User: The target is a halobacterial output domain-containing protein from Halobacteria, possibly just one domain of it.

Target: MVGGELQVSEGVVRAVARRTHRDETELPPLYDQIDPGALDSLINGMTDGEVSFAYAGCDITVGSDGSVHVGDRRTVGPGSVPASGD

Starting nanobody, numbered sequentially like the target: QVQLVESGGGLVQPGGSLRLSCAASGSIFPNIVRGWYRQAPGKQRELVAHIVPNEILVYADSVKGRFTISRDNAKNTVYLQMNSLKPEDTAVYYCNEGDVKGFNPPDGPDNEDASWGQGTQVTVSS

Predicted complex (target, then binder):
Amino acid sequence: MVGGELQVSEGVVRAVARRTHRDETELPPLYDQIDPGALDSLINGMTDGEVSFAYAGCDITVGSDGSVHVGDRRTVGPGSVPASGD
Amino acid sequence: QVQLVESGGGLVQPGGSLRLSCAASGSIFPNIVRGWYRQAPGKQRELVAHIVPNEILVYADSVKGRFTISRDNAKNTVYLQMNSLKPEDTAVYYCNEGDVKGFNPPDGPDNEDASWGQGTQVTVSS
Repeated sequence: MVGGELQVSEGVVRAVARRTHRDETELPPLYDQIDPGALDSLINGMTDGEVSFAYAGCDITVGSDGSVHVGDRRTVGPGSVPASGD
Repeated sequence: QVQLVESGGGLVQPGGSLRLSCAASGSIFPNIVRGWYRQAPGKQRELVAHIVPNEILVYADSVKGRFTISRDNAKNTVYLQMNSLKPEDTAVYYCNEGDVKGFNPPDGPDNEDASWGQGTQVTVSS
């Protein structure tokens, strides 16, 4: 188990994996959609607001506080489940 | 060198809508962040909305749900659809663009490499 601090970009991948019931290795690389370092820098530099983008068939919204919300889009992978408890 | 041409500002009643356009010519950066900041009298310039490559959208909390940023790549133009306008939205709106690597969302690109439009006045008043 990898302990320690999570960057926002790592939290996105984990949240999507959990939402879609997939291993992280089954997900497309986050880098293909957004540079993980750029995402971390955007969020760390924001005092309010949010960043949204599509990733792995999901709608991702990241708040300036680092919170991650994963929603479904019209295209979802096998085993996708709405994040109703988010 | 990039030139940014803004249009669409004006006077509108509270609850009204405006659509701002920012057309760019001579784009230089492969990873271009483009969008809008605004500055009201006596206030610092603040983030409004930006679009980052791969359809990554950035919105300030004060405008989310009311403003929508979009782009037309064929026209190299970014749009800001502003709905449900309020008096506190009154400001000069500046289009800007720059490399995503140097983008600082709170302050905007403050370095010499950033391109800024001349600004367009939006006034929301009865």

All structures and binding effects here are computed predictions, not measurements.

For the first trial, is any binding penalty predicted from Y59F in the binder's CDR2?

Model: None, and no bonus either. Y59 makes a backbone-to-backbone hydrogen bond with target E50, and F59 keeps it, so the tyrosine hydroxyl appears dispensable. Binder D61 also comes near the like-charged E50. The starting design remains the parent, the best so far, on which each trial builds.

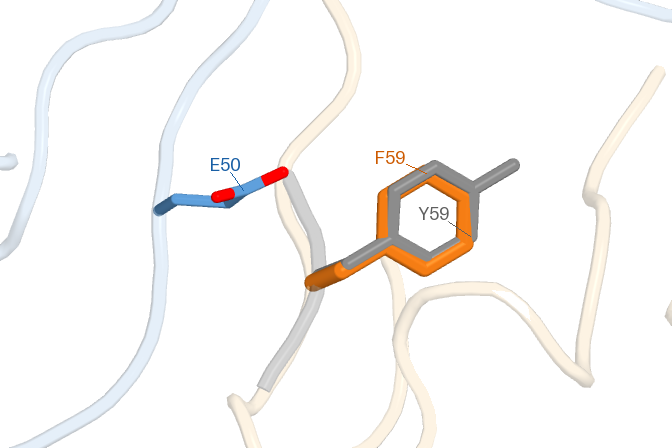
Y59F beside target E50, with the old side chain gray, the new one orange and the target's residues blue. The close-ups each come from a single predicted structure, whose polar contacts are dashed; the description keeps to bonds found in a majority of the models.

User: How does P106I, in CDR3, affect the computed favourability of binding?

Model: It goes down. P106 rests against target G45, whereas the isoleucine variant has no reliably predicted pose. Exchanging the rigid ring for a branched hydrocarbon may unsettle the loop, so the proline stays.

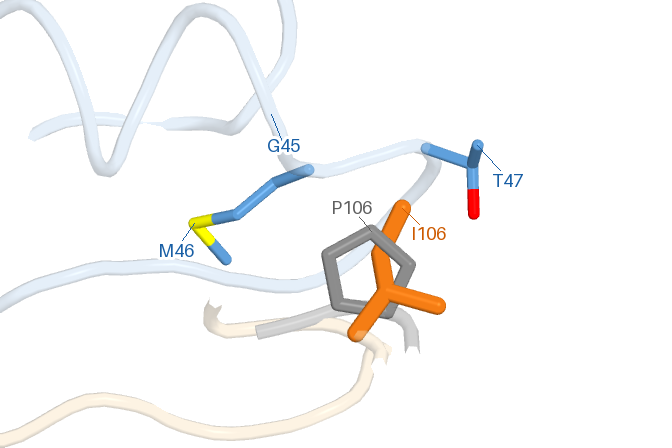
P106I with target G45, M46 and T47.

User: Could L57E, in CDR2, boost the predicted affinity?

Model: No, it likely reduces binding. The backbone of L57 hydrogen-bonds with that of target S52, in a strand. Glutamate has the same backbone groups, yet the complex becomes uncertain, which suggests that the side chain matters too.

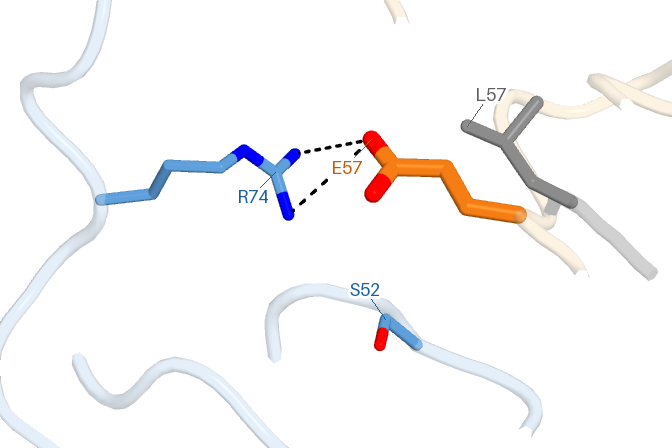
L57E with target S52 and R74.

User: Is modelled binding gained or reduced with N104A in CDR3?

Model: Reduced. N104 only grazes target G45, but with alanine the binder has no dependable placement. So faint a contact does not readily explain the loss, and an effect on loop shape is possible.

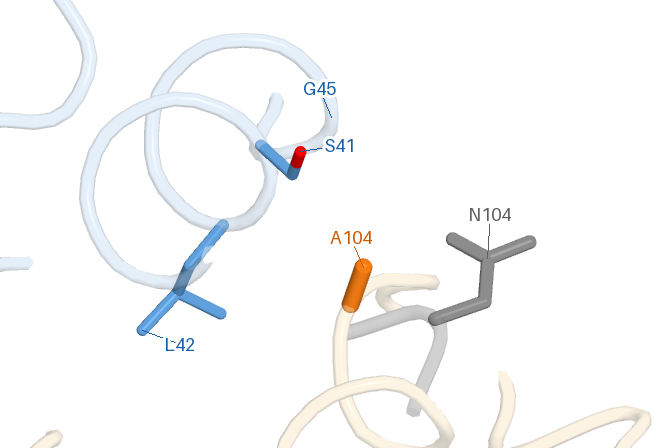
N104A near target S41, L42 and G45.

User: Is the L57N variant predicted to improve on the parent?

Model: No, it is a step backward. As with glutamate, no trustworthy pose emerges, so the backbone pairing with target S52 cannot be confirmed. Asparagine is neutral, so charge alone cannot explain both results. Leucine's hydrophobicity or greater comfort in a strand may be what counts.

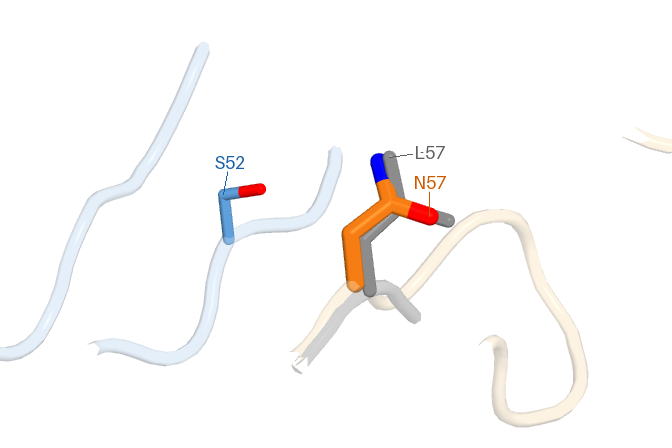
L57N beside target S52.

User: Would a variant with both I56Y and L57K in CDR2 be expected to bind less well than the parent?

Model: Yes, less well. In the parent, I56 nestles against target I34 and F53 while L57 pairs with S52. The double variant cannot be placed with confidence, and this trial cannot divide the blame between the larger ring and the new charge.

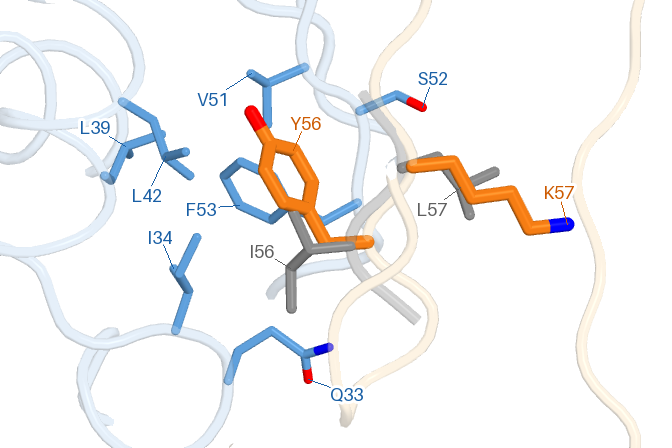
I56Y and L57K laid onto the parent's pose, with target Q33, I34, L39, L42, V51, S52 and F53.

User: Any predicted penalty from I56Y alone?

Model: Yes, a penalty, again without a clear pose. The hydrophobic patch at target I34 and F53 suits isoleucine, and tyrosine may be too bulky or too polar for it. This mutation suffices for a loss, leaving the effect of L57K unknown.

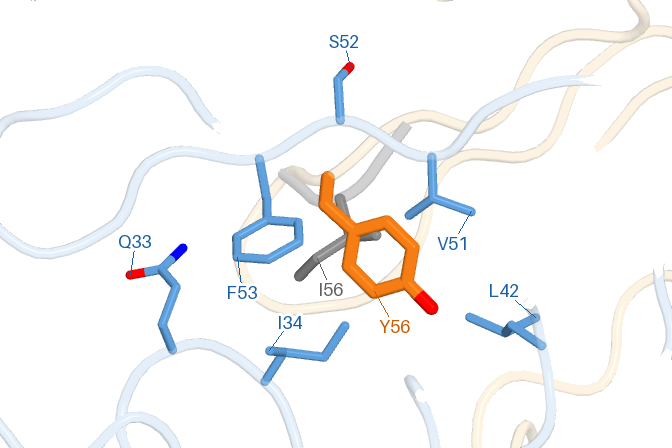
I56Y laid onto the parent's pose, with target Q33, I34, L42, V51, S52 and F53.

User: What does P106D do to the computed favourability of binding?

Model: It goes up sharply. Where proline leans only on target G45, aspartate lies against M46 and T47 and hydrogen-bonds to both the backbone and side chain of T47. A short carboxylate is well suited to accepting such bonds from a loop, which isoleucine cannot do.

The pose shifts, costing binder V58 its packing on target M46 and V51, and binder D61 a backbone hydrogen bond to target D48. The new bonds apparently outweigh this, and P106D joins the parent.

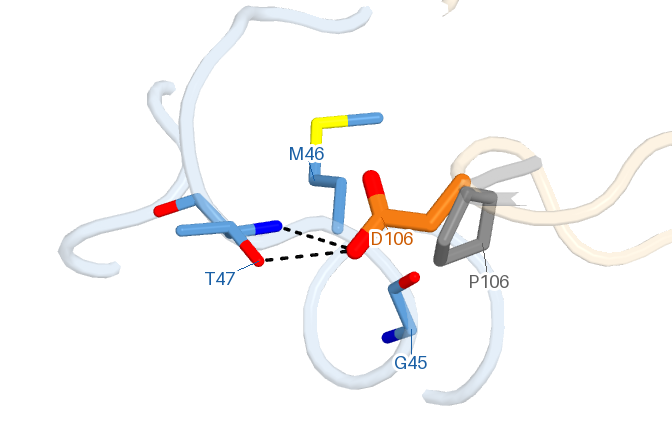
P106D with target G45, M46 and T47, the old binder laid onto the new pose.

User: Could N104G strengthen modelled binding?

Model: No, it likely weakens it greatly. Asparagine's light touch on target G45 gives way to an unresolved pose. Together with the alanine result, this suggests that very small residues serve poorly here, and glycine may also loosen the loop.

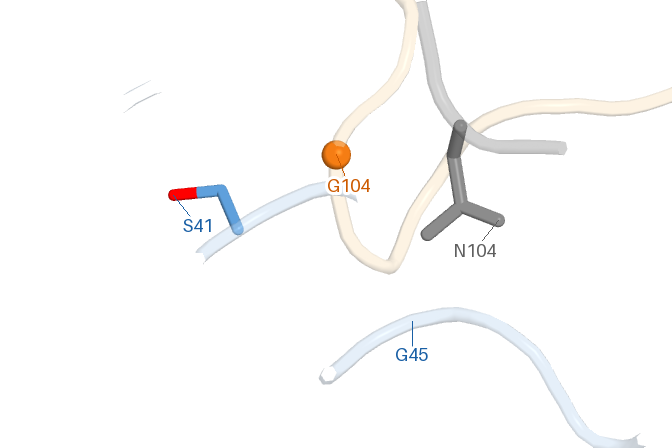
N104G near target S41 and G45.

User: Is predicted binding gained or reduced with N104R?

Model: Gained. Arginine settles against target G45, which asparagine only brushes, and hydrogen-bonds to the backbone of N44. Glycine leaves an open surface on the target helix that a longer side chain can plausibly cover. The pose shifts, and binder D61 gains a backbone-to-backbone bond with target D48. N104R is carried forward.

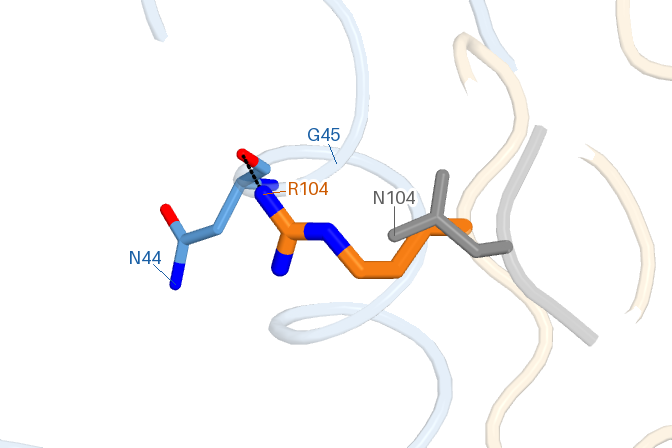
N104R with target N44 and G45.

User: Does F103N, in CDR3, make a predicted improvement on the parent?

Model: No, it is a large step backward. F103 packs against target L42, while asparagine instead lies against Q33 and I34 and bonds to the backbones of Y31 and D35. In the shifted pose, binder P105 picks up target I34 and A38, but binder N54, D61 and R104 lose hydrogen bonds to target Q33, D48 and N44, respectively. The phenyl ring seems to be a hydrophobic anchor that new polar contacts cannot replace.

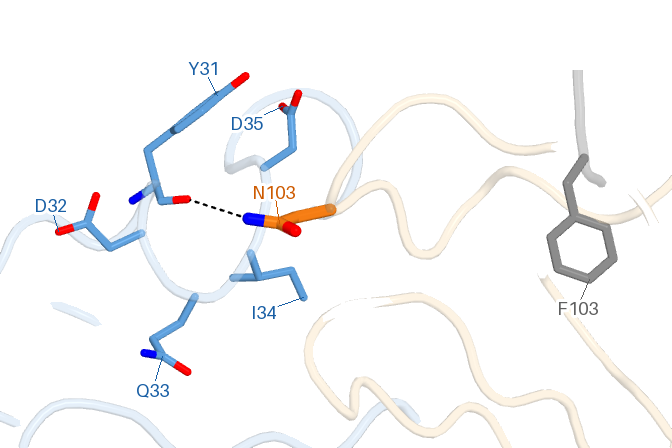
F103N with target Y31, D32, Q33, I34 and D35, the old binder laid onto the new pose.

User: Would N54R with Y59I, both in CDR2, be expected to bind less well than the parent?

Model: No, about as well. R54 keeps its backbone bond to target Q33 but trades asparagine's bond to the Q33 backbone for one to the D32 backbone. I59 preserves the pairing with target E50 and adds packing against it. The effects may be small or may cancel, and the parent is unchanged.

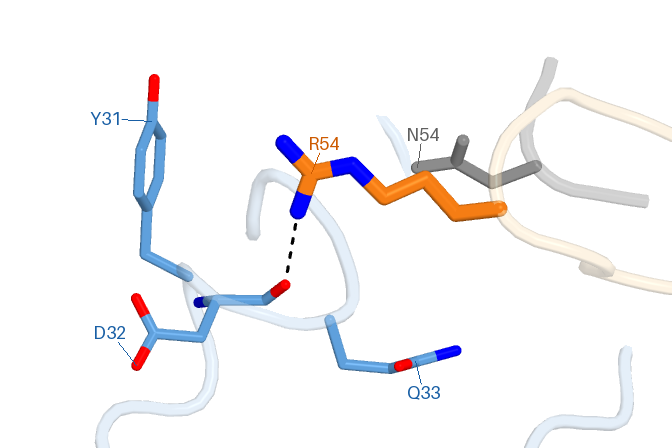
N54R with target Y31, D32 and Q33.

User: Any predicted penalty from V33S in CDR1 together with D106E?

Model: Yes, a heavy one. Binder position 33 has no lasting target contact as either valine or serine. E106 still hydrogen-bonds to target T47, but loses aspartate's bonds to the G45 and T47 backbones. Binder R104 lets go of target N44 and G45, and binder D61 bonds differently to target D48. Glutamate may be too long, though V33S could also contribute by disturbing the nanobody's fold.

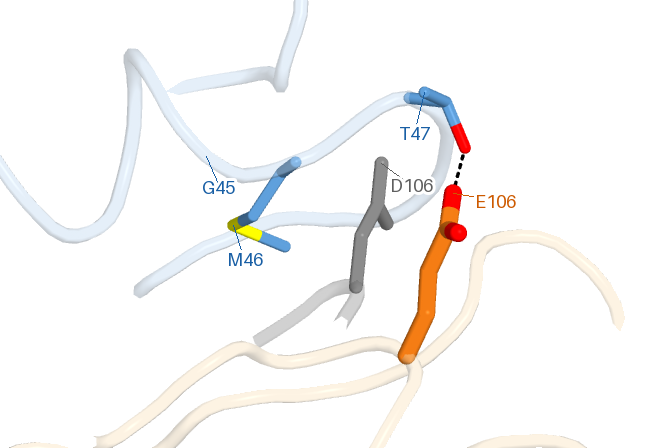
D106E with target G45, M46 and T47.

User: How is the computed favourability of binding affected by D106K?

Model: It drops steeply. Lysine keeps the backbone bond to target G45 and touches T47, but its amine cannot accept hydrogen bonds, and those to T47 disappear. Binder R104 loses its bond to target N44, and binder D61 again changes its hold on D48. This supports a need for a short acceptor at 106.

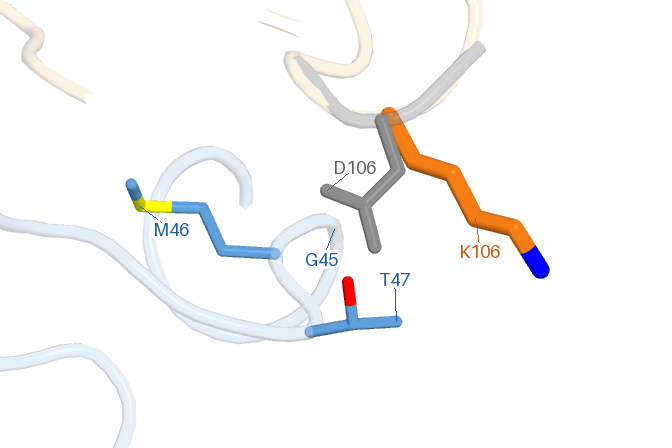
D106K with target G45, M46 and T47.

User: Could I56W raise the predicted affinity?

Model: No, it likely lowers it. Tryptophan retains isoleucine's contacts with target I34 and F53 and even reaches L39, but binder N54 loses its backbone bond to target Q33. As with tyrosine, a large ring may crowd this patch and displace neighbouring residues.

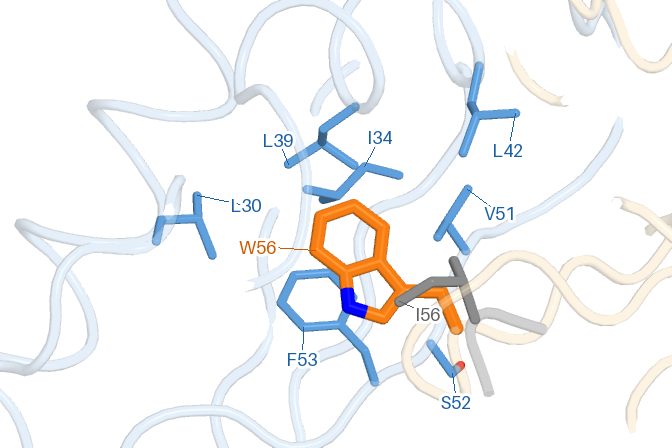
I56W with target L30, I34, L39, L42, V51, S52 and F53.

User: Is modelled binding gained or reduced with R104V?

Model: Neither; it is essentially unchanged. Valine gives up the hydrogen bond to target N44 but still sits against G45. Arginine's advantage over asparagine therefore probably owes more to covering G45 than to its charge or that bond. The parent keeps R104.

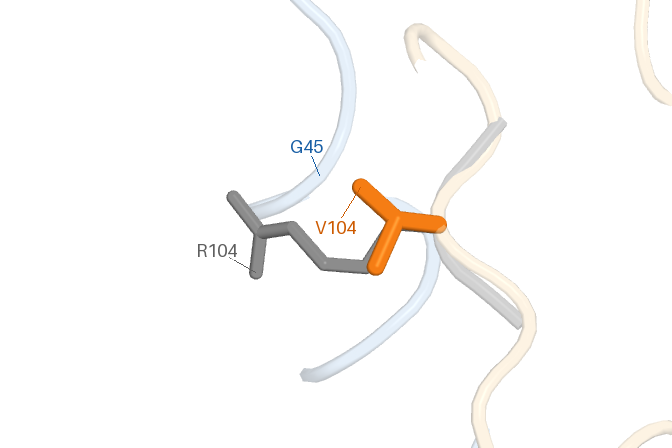
R104V beside target G45, the old binder laid onto the new pose.

User: Is Y59I combined with E112P, in CDR3, predicted to improve on the parent?

Model: Yes, it is an improvement. I59 keeps tyrosine's backbone pairing with target E50 and adds side-chain packing there, while binder framework residue L47 now meets target M46. Neither E112 nor P112 touches the target consistently, but proline might stiffen CDR3, and it removes a negative charge from the binder of an acidic target. Neither mutation is tried alone, so the credit stays with the pair, and both enter the parent.

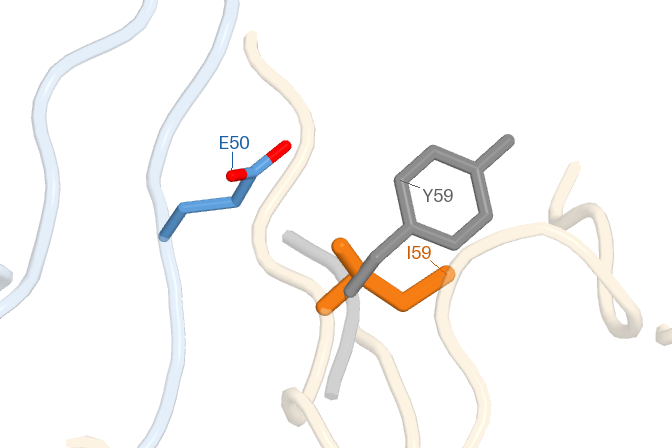
Y59I beside target E50.

User: Would V52L with I56V, both in CDR2, be expected to bind less well than the parent?

Model: No, it would bind better. Binder V52 has no steady contact, whereas the longer leucine reaches target L42. V56 gives up the contact that I56 has by now made with target Q33, but holds on to I34 and F53. The pair may fit this hydrophobic surface more evenly, though their separate effects are unknown. Both are kept.

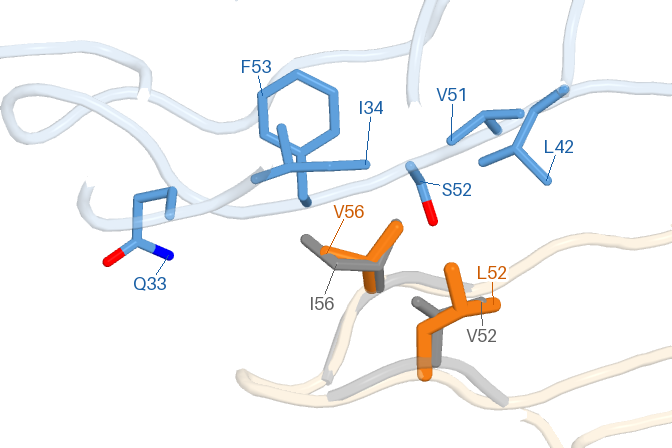
I56V and V52L with target Q33, I34, L42, V51, S52 and F53.

User: Any predicted penalty from N54H?

Model: None, and no bonus either. In this parent, N54 hydrogen-bonds to the backbones of target D32 and Q33. Histidine keeps the D32 bond and rests against Q33, apparently an even exchange, so N54 stays.

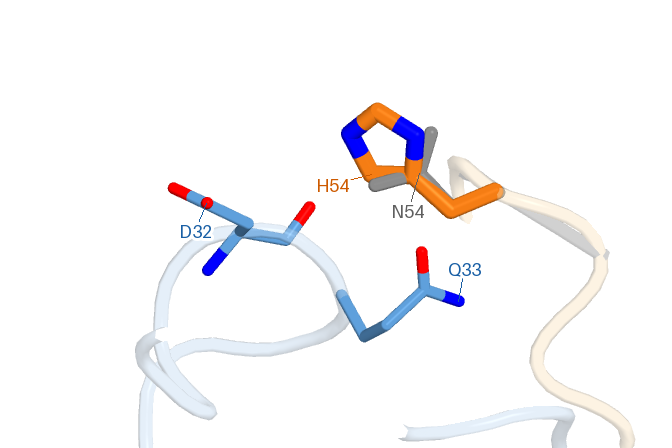
N54H with target D32 and Q33.

User: Which design is best overall, and what does this target want from a binder?

Model: The best carries V52L, I56V, Y59I, N104R, P106D and E112P. It is predicted to bind far better than the starting design, with a confidently modelled interface.

Final design: QVQLVESGGGLVQPGGSLRLSCAASGSIFPNIVRGWYRQAPGKQRELVAHILPNEVLVIADSVKGRFTISRDNAKNTVYLQMNSLKPEDTAVYYCNEGDVKGFRPDDGPDNPDASWGQGTQVTVSS

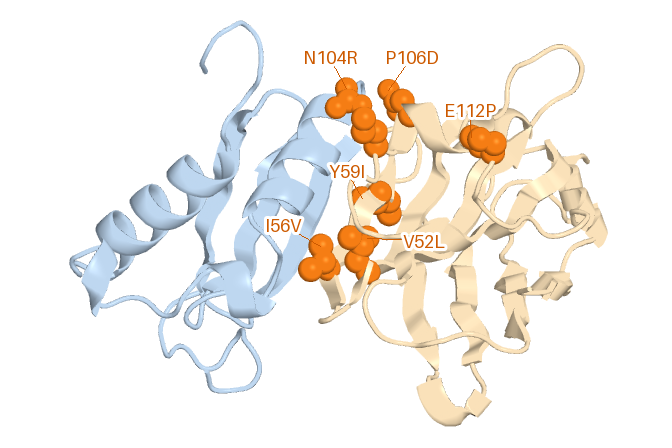
The whole final complex, with the target pale blue, the binder pale orange and the side chains that differ from the start as orange spheres.

The predictions favor a binder that pairs with the target's strand, through the backbones of L57 and I59 against target S52 and E50. Leucine is preferred at 57, while 59 tolerates aromatic or branched hydrophobic residues. Nearby, framework D61 bonds to the backbones of target D48 and G49 despite the surrounding negative charge, and K64 forms a salt bridge with E50, though neither is varied.

They also favor hydrophobic cover for target L42 and M46, supplied by binder L47, L52, V58, F103 and P105, and a compact aliphatic residue at 56 against target I34 and F53. In CDR3, the clearest gain comes from aspartate at 106, hydrogen-bonding to target T47. Position 104 does best with a side chain that lies against target G45, as arginine and valine both do. Position 54 appears to accept several polar residues that reach the target's D32 backbone.

The changes to avoid, on these predictions, are large rings at 56, glutamate or asparagine at 57, asparagine in place of F103, alanine or glycine at 104, and isoleucine, lysine or probably glutamate at 106.